# Designing a binder for a bacterial deazaflavin-dependent oxidoreductase, one replacement at a time

The residue that stands out in this site is a tryptophan near the start of the target's chain. Its side chain is broad and aromatic but also carries an N–H, so it can meet nonpolar neighbours or join a hydrogen bond. The target is a deazaflavin-dependent oxidoreductase of the nitroreductase family, from Bacteria, and the sequence shown may be one domain of it.

Target sequence: MAAWDDEVIEEFRAGEGRVGGPFAGYDLLLLTTIGAKSGLPHTKPVMYRRDGDRLVIVASNAGAPRNPAWFHNLRAHPAVTVQVGVELFEADAEVIEPGPERDRLHAAMVAILPALAEYEHTAGRAVPVVALTRRPVGDAG

The starting template is a helical minibinder of 90 residues. It meets the target with helices 1, 3 and 4 and with the loop at its C-terminal end.

Starting binder: DKDKKDKKDKKDKKDKKIFVKVILAVLKKADLDDDVMKKLKKIFAAYLNSGSNNFEEALRKLAKVLAKAKNEPANRVLAFFMMTPDVEDD

Here is the predicted structure of the unmutated complex.
């Protein structure tokens, strides 16, 4: 949805991370991944939930049988750029392995987006859960 | 190569059907108005009959219909669609 993404990104940036309409009341971030083939930046708005110091996102793809391109990109290049509100920072992406942590994070995401569970059930596809950990700014000290 | 083309055509048709099945399941749970559902089903019929496996274009058309409805059920579906589509290989 390139044209759709452009409209959401524009509103995100103009409104300091707030986007109205269907997204009113949801938390959005802008995720920039490095294209696995092209090496070029690829920016998408993604709904997230905080988990401590981490931001949690899910790689659903609106009913498609494949994971989104940004998921493949961050698997190849886990160093990503994230914008939340007005803050732009670098982060390390981690795909959360099956287990109690994944289950907990997945349940937290279903709580704000129940359609995720319906999608997984109907598609017969477990949606990857990804955690984004902000890289510190400043010296390695 | 005729065998490669036949296998690609079968995979494309299967992917289209899975996409439509998943989206219809989400839409049925959303309790959308009958007139909205009728418009959405026309988009699915056109998509299934097309020679293209471009679900992003189909999603864009669905989202236009949902955005015009301006109600809570349509907004929840639209939020799910807008957070997730990213299908182009880099």
């Amino acid at each position: 949805m390139a044209a759709w993404d452009d409209e959401v990104i524009e509103e995100f940036r103009a409104g300091e991370g707030r986007v109205g309409g269907p997204f009113a009341g949801y938390d959005l971030l802008l995720l920039t991944t490095i294209g696995a083939k092209s090496g070029l930046p690829h920016t998408k708005p993604v709904m997230y939930r905080r988990d401590g110091d981490r931001l949690v996102i899910v790689a659903s793809n609106a009913g498609a049988p494949r994971n989104p391109a940004w998921f493949h990109n961050l698997r190849a290049h886990p160093a990503v750029t994230v914008q939340v509100g007005v803050e732009l920072f670098e982060a390390d992406a981690e795909v959360i392995e099956p287990g109690p942590e994944r289950d907990r994070l997945h349940a937290a995401m279903v709580a704000i987006l129940p359609a995720l569970a319906e999608y997984e059930h109907t598609a017969g596809r477990a949606v990857p859960v990804v955690a984004l950990t902000r890289r510190p700014v400043g010296d390695a000290g | 190569d005729k065998d490669k083309k036949d296998k690609k055509d079968k995979k494309d048709k299967k992917d289209k059907k899975i996409f439509v099945k998943v989206i219809l399941a989400v839409l049925k749970k959303a309790d959308l108005d009958d007139d909205v559902m009728k418009k959405l089903k026309k988009i699915f019929a056109a998509y299934l009959n097309s020679g293209s496996n471009n679900f992003e274009e189909a999603l864009r058309k669905l989202a236009k219909v949902l955005a015009k409805a301006k109600n809570e059920p349509a907004n929840r579906v639209l939020a799910f669609f807008m957070m997730t589509p990213d299908v182009e290989d880099d």

Every structure and every outcome here is computed, and no experiment has checked any of them. Each design is compared with the template, meaning the best design so far.

## I to V at position 23, R to E at position 60

This design swaps one residue in helix 1 and one in helix 3. By the model it is about as likely to bind as the template, which stays. The binder's I23 has no lasting contact with the target, and neither does V23. R60 only grazes target W4, while E60 rests against it. The gain may be offset elsewhere, since K29 loses target E118 and N75 loses target P22.

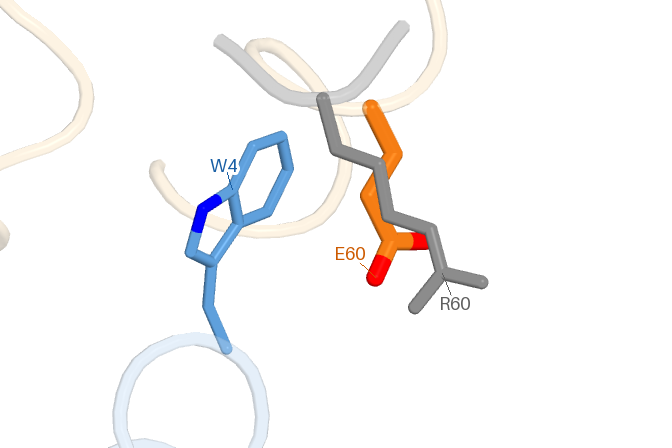
Close-up of R to E at position 60 near target W4, with the old side chain gray, the new one orange, the target's residues blue, and the old binder laid onto the new pose. Throughout, dashed lines are the polar contacts of just the one model drawn; a bond that most other predictions lack is treated as absent in the text.

## V to L at position 22, F to K at position 80

Here helix 1 gets a larger nonpolar side chain and helix 4 swaps an aromatic ring for a charge. The design is less likely to bind, by the model. In the template, V22 touches target Y119, T122 and A123, and F80 sits against L113, A115 and Y119. The model cannot place the new interface reliably, so the new contacts can't be read. A likely reason is that K80 brings a positive charge to a largely nonpolar patch, though the pair isn't separated here.

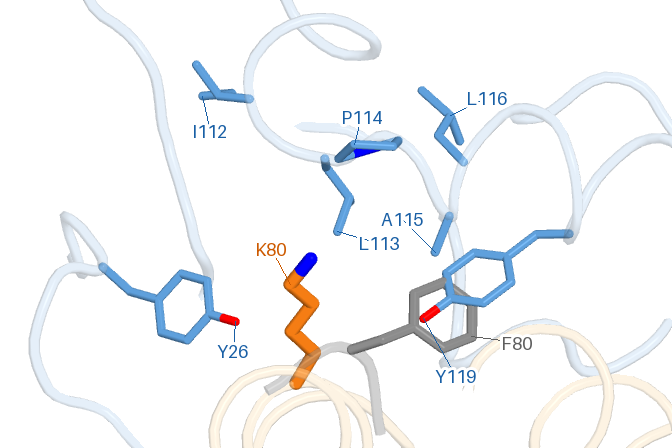
Close-up of F to K at position 80, with target residues Y26, I112, L113, P114, A115, L116 and Y119.

## E to Y at position 56, P to L at position 85

One replacement is in helix 3, the other in the C-terminal loop. The model rates this design about as likely to bind as the template, so nothing is carried forward. E56 has only a slight contact with target A2, and Y56 trades it for equally slight ones with M1, D5 and K44. L85 keeps P85's contact with target A62, and its backbone adds a hydrogen bond to K44. Unlike proline, leucine has a backbone N–H to offer, but that brings no predicted gain here.

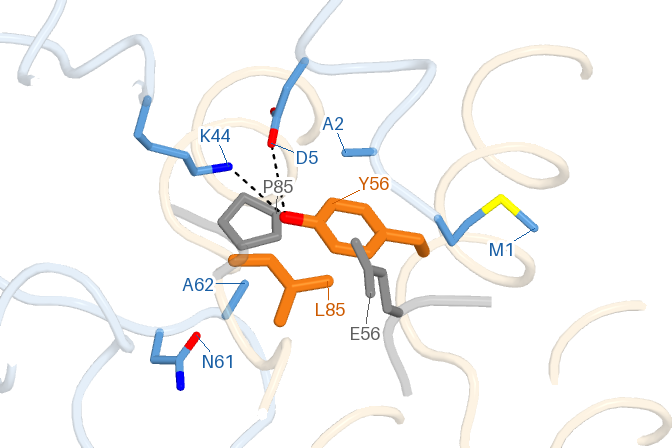
Close-up of P to L at position 85 and E to Y at position 56, with target residues M1, A2, D5, K44, N61 and A62.

## F to L at 55, V for L at 78, M to L at 83, T to G at 84

Four replacements span helices 3 and 4 and the loop. Predicted binding is about as likely as before, and the template stays. L55 loses F55's contact with target A64, and V78 loses L78's contact with P22. L83, however, reaches target F23, L28 and P45 as well as M47. G84 gives up the side-chain hydrogen bond to the backbone of A62. The losses and the gain at 83 may roughly cancel.

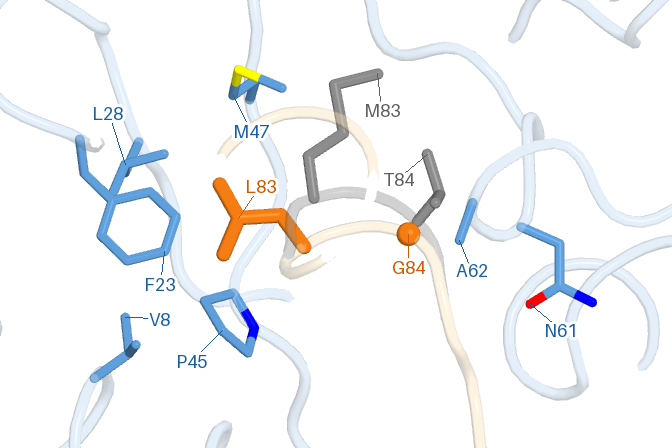
Close-up of M to L at position 83 and T to G at position 84, with target residues V8, F23, L28, P45, M47, N61 and A62.

## I to V at 18, V to L at 26, R to Q at 60, A to P at 63

Helices 1 and 3 take two replacements each. This design, too, is about as likely to bind, by the model, and the template is unchanged. V18 gains target A123, L26 keeps A115 and E118, and Q60 moves from W4 to M1. P63 loses A63's contact with W4, while K29 loses E118 and M82 loses F23. Gains and losses are mixed, which may be why the prediction hardly moves.

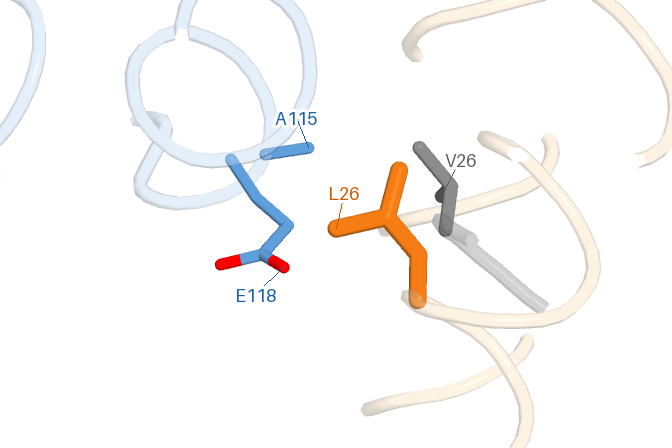
Close-up of V to L at position 26, with target residues A115 and E118.

## R to F at position 60, P to A at position 85

Helix 3 gains an aromatic ring and the loop loses its proline. By the model, this design is more likely to bind, and both replacements enter the template. R60 only brushed target W4, whereas F60 sits against it. A85 gives up P85's contact with A62, but its backbone hydrogen-bonds to K44. Two nonpolar rings meeting at W4 may help, though the pair is untested apart.

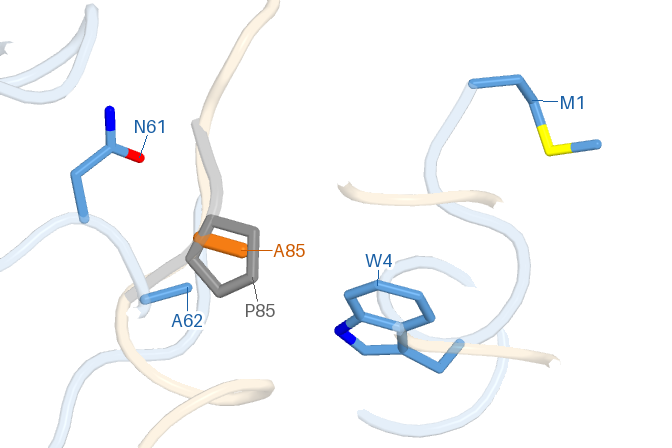
Close-up of P to A at position 85, with target residues M1, W4, N61 and A62.

## V to I at position 26, V to F at position 87

These replacements enlarge a nonpolar side chain in helix 1 and another in the loop. The design is again more likely to bind, by the model, and both are carried forward. I26 keeps V26's contact with target A115 but not the one with E118. V87 had no lasting contact, while F87 covers N61 and A64. The larger ring probably adds useful nonpolar surface, even as D15 loses its salt bridge with target R66.

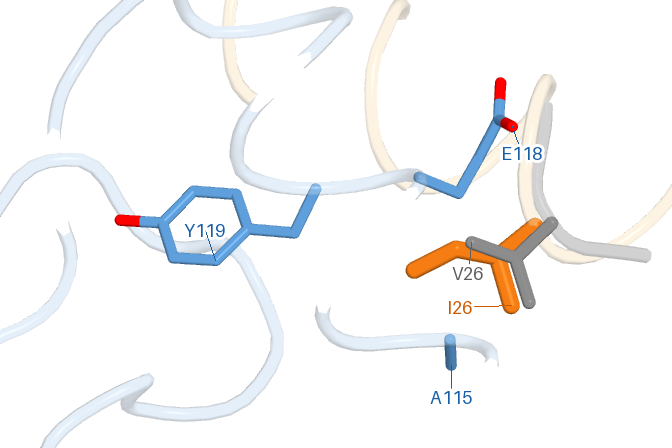
Close-up of V to I at position 26, with target residues A115, E118 and Y119.

## I to V at 26, A to M at 63, R to H at 76, D to E at 90

One replacement reverses position 26, and the others fall in helix 3, helix 4 and the loop. Predicted binding is less likely, so the template stays. V26 still touches target A115, M63 still touches W4, and H76 has only light contacts, as R76 did. The clearest change is at 90: D90 touches G35, K37 and S38 and hydrogen-bonds to S38, while E90 merely grazes K37 and S38. The longer side chain may fit less well there.

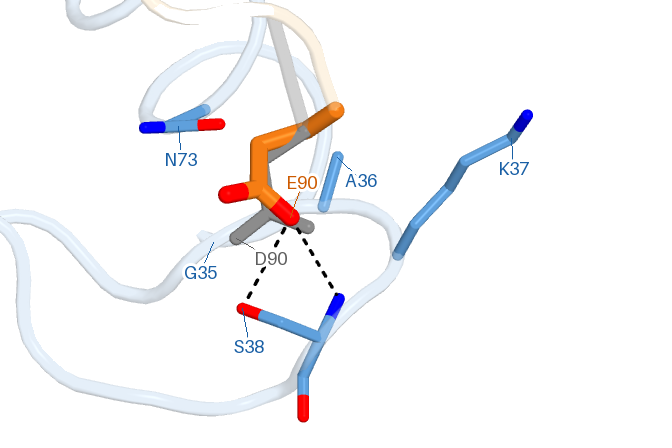
Close-up of D to E at position 90, with target residues G35, A36, K37, S38 and N73.

## V to N at position 22, M to L at position 83

Helix 1 gains a polar side chain and the loop swaps one nonpolar residue for another. The model finds this design more likely to bind, and both replacements join the template. N22 loses target Y119 and T122 but keeps G63 and A123, and its side chain hydrogen-bonds to the backbone of G63. L83 retains F23, L28 and M47. The new polar contact may repay the lost nonpolar ones, though L83 shares the credit.

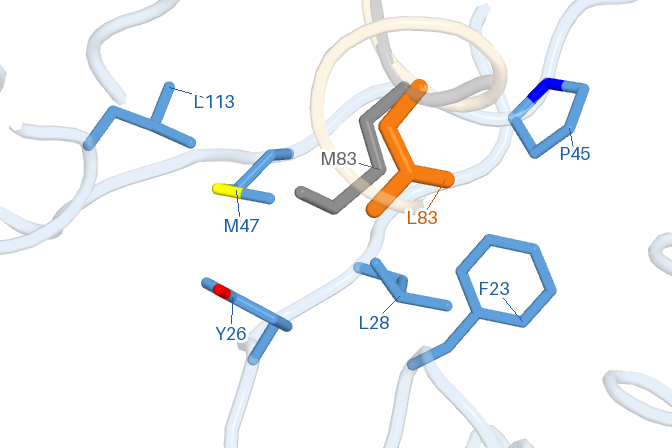
Close-up of M to L at position 83, with target residues F23, Y26, L28, P45, M47 and L113.

## I to N at 23, F to D at 60, A to M at 67, R to Q at 76

Two side chains turn from nonpolar to polar, one grows, and one loses its charge. More likely to bind, by the model, this design becomes the template with all four replacements. N23's side chain hydrogen-bonds to the backbone of target A62. D60 exchanges F60's ring contact for hydrogen bonds to W4 and to the backbone of M1. M67 now covers W4 and P22, while Q76 stays peripheral. The new hydrogen bonds may outweigh the lost ring contact, but no single replacement can be credited.

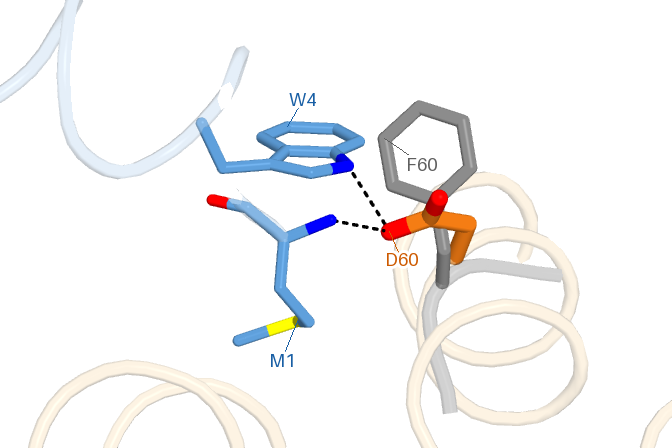
Close-up of F to D at position 60, with target residues M1 and W4.

## D to E at position 15, N to V at position 75

This design lengthens an acid in helix 1 and makes a helix 4 residue nonpolar. It is less likely to bind, by the model, and the template stays. E15 keeps target P65 and adds a salt bridge with R66, and V75 keeps N75's contact with P22. L78 does lose F23, but these contacts don't really explain the result. A new salt bridge is no guarantee of a better prediction.

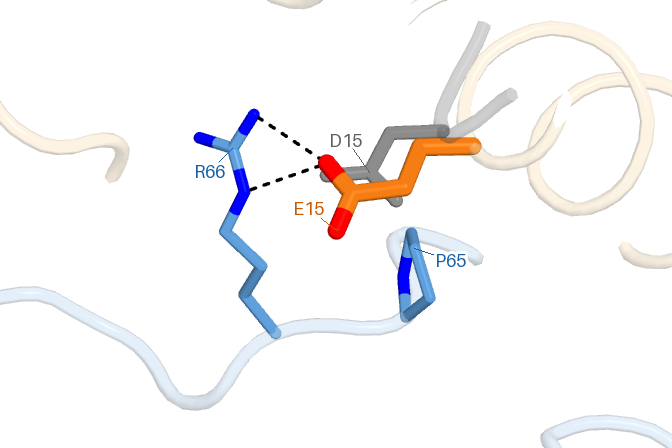
Close-up of D to E at position 15, with target residues P65 and R66.

## I to V at 26, E to D at 56, D to N at 60, D to T at 86

Helix 1, helix 3 and the loop all change. The outcome is a design less likely to bind, by the model, and none of it is kept. V26 holds the same contacts as I26, D56 loses target M1, and N60 keeps the hydrogen bond to W4 but not the one to M1. D86 had hydrogen bonds to H42, N61, A69 and W70; T86 keeps only one to W70, and the whole pose shifts. Losing a negative charge beside H42 and K44 may contribute.

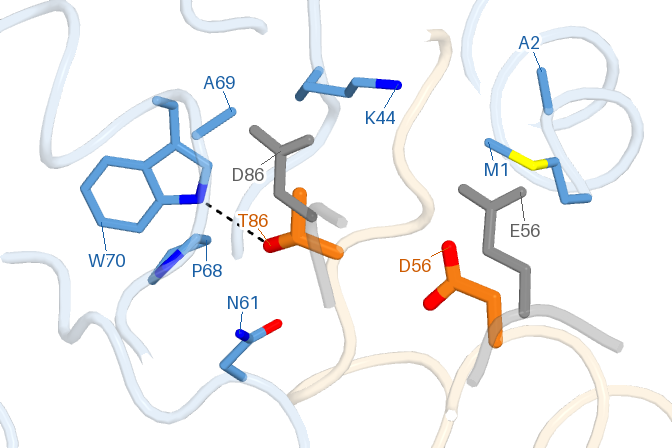
Close-up of D to T at position 86 and E to D at position 56, with target residues M1, A2, K44, N61, P68, A69 and W70.

## F to L at 19, L to I at 59, N to M at 75, T to E at 84

Three replacements land in the helices and one in the loop. By the model, this design is far less likely to bind, and the template stays. L19 still touches target A64, M75 still touches P22, and I59 moves from M1 to W4. T84 had hydrogen bonds to S60, N61 and A62, while E84 only skims N61. A bulkier, charged side chain may suit this tight stretch poorly, although four changes came together.

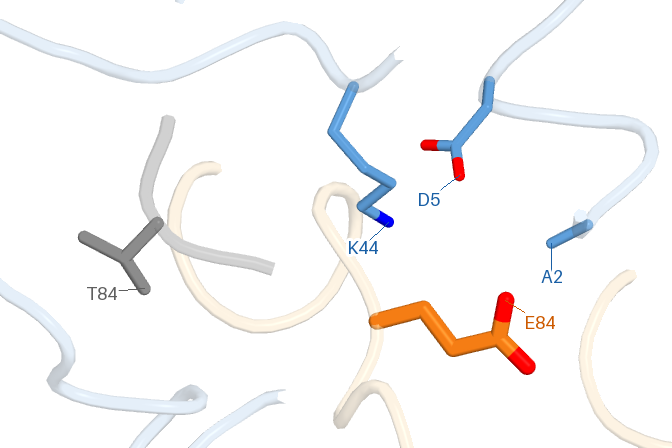
Close-up of T to E at position 84, with target residues A2, D5 and K44 and the old binder laid onto the new pose.

## L to M at position 78, L to E at position 83

One nonpolar residue replaces another in helix 4, and a charge enters the loop. The design is far less likely to bind, by the model, so neither is kept. M78 holds target P22 but loses F23. L83 lay among F23, Y26, L28 and M47; E83 keeps only M47, with a hydrogen bond to its backbone. Putting a charge into that nonpolar pocket is the probable cost, though M78 could share it.

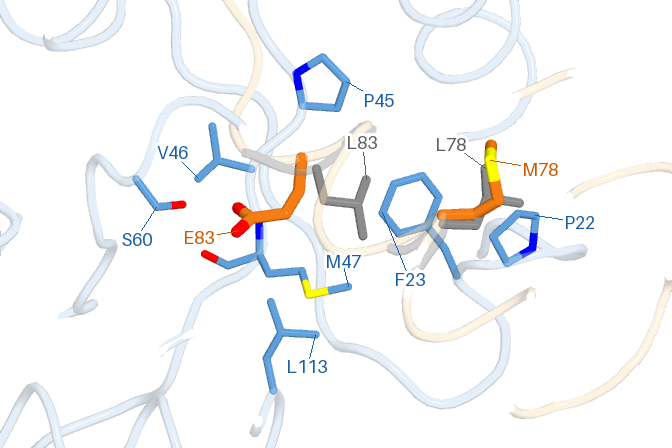
Close-up of L to E at position 83 and L to M at position 78, with target residues P22, F23, P45, V46, M47, S60 and L113.

## I to E at position 18, T to G at position 84

Helix 1 gains an acid and the loop loses a side chain. This design is more likely to bind, by the model, and both replacements enter the template. E18 keeps I18's contact with target P65. G84 gives up T84's hydrogen bonds to S60, N61 and A62, but its backbone now bonds with P45 and W70. Having no side chain may let the loop settle there, though glycine at 84 brought no gain in its earlier company.

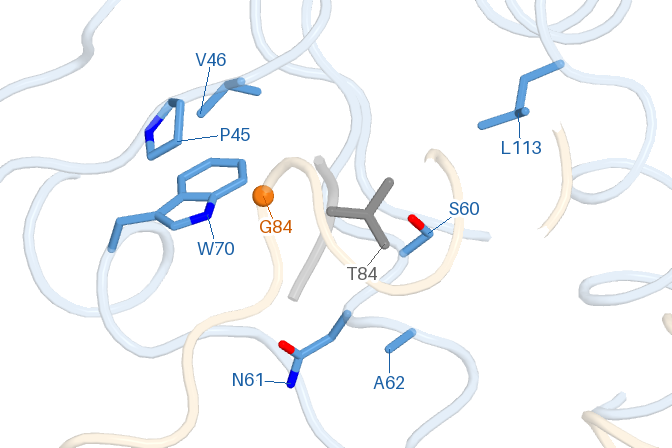
Close-up of T to G at position 84, with target residues P45, V46, S60, N61, A62, W70 and L113.

## E to R at 18, M to S at 67, F to K at 80, D to E at 89

The replacements reverse a charge, shrink a nonpolar side chain, put lysine at 80 again and lengthen an acid. Far less likely to bind, by the model, this design leaves the template as it was. R18 moves from target P65 to T122, and S67 loses P22 and most of W4. F80 touched S60, A62, G63, L113, A115, L116 and Y119, whereas K80 keeps L113 and a backbone hydrogen bond to Y119. E89 gains a salt bridge with R66, which doesn't rescue the design. A charge in F80's largely nonpolar pocket is again a plausible cost.

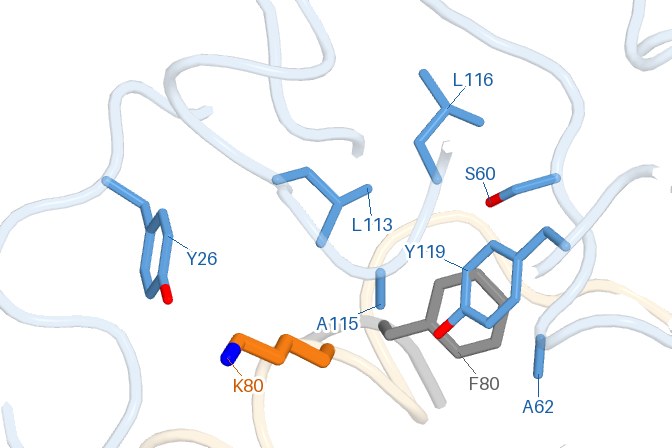
Close-up of F to K at position 80, with target residues Y26, S60, A62, L113, A115, L116 and Y119.

## The best design

The best design is the template with E18 and G84. By the model it is far more likely to bind than the starting binder, and its interface is predicted with confidence.

Final binder: DKDKKDKKDKKDKKDKKEFVKNNLAILKKADLDDDVMKKLKKIFAAYLNSGSNNFEEALDKLAKVLMKAKNEPANQVLAFFMLGADFEDD

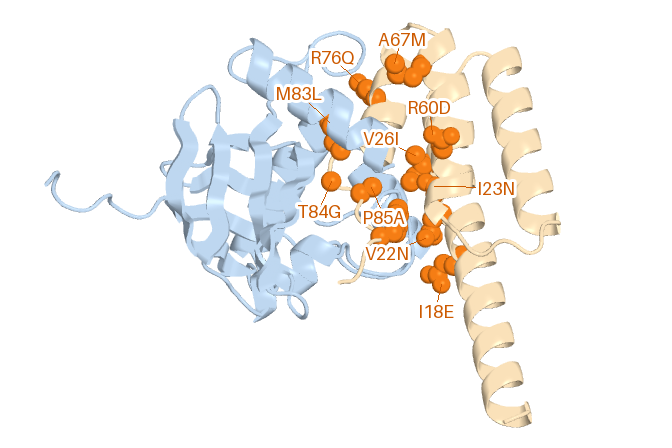
The whole final complex, with the target pale blue, the binder pale orange, and the side chains that differ from the start shown as orange spheres.

## What this target wants from a binder

The predictions favor a nonpolar core with polar contacts around it. At binder position 80, keep the phenylalanine against target L113, A115, L116 and Y119; both designs with lysine there fare worse, though each carried other changes. At 83, leucine or methionine suits F23, L28 and M47, and glutamate is best avoided. Isoleucine at 26 and phenylalanine at 87 belong to the best design, but neither was tested alone.

Around W4, the best design pairs a hydrogen bond from D60 with nonpolar contact from M67. Position 60 is not settled, since phenylalanine also appeared in an improved design. In helix 1, asparagines at 22 and 23 can hydrogen-bond to the exposed backbone of G63 and A62.

In the loop, the predictions favor a small, uncharged residue at 84 and aspartates at 86 and 90, the first near H42 and K44, the second at S38. Be wary of trading these contacts for a new salt bridge with R66: two designs that gained one through a longer acid, at 15 or 89, were still predicted to be worse.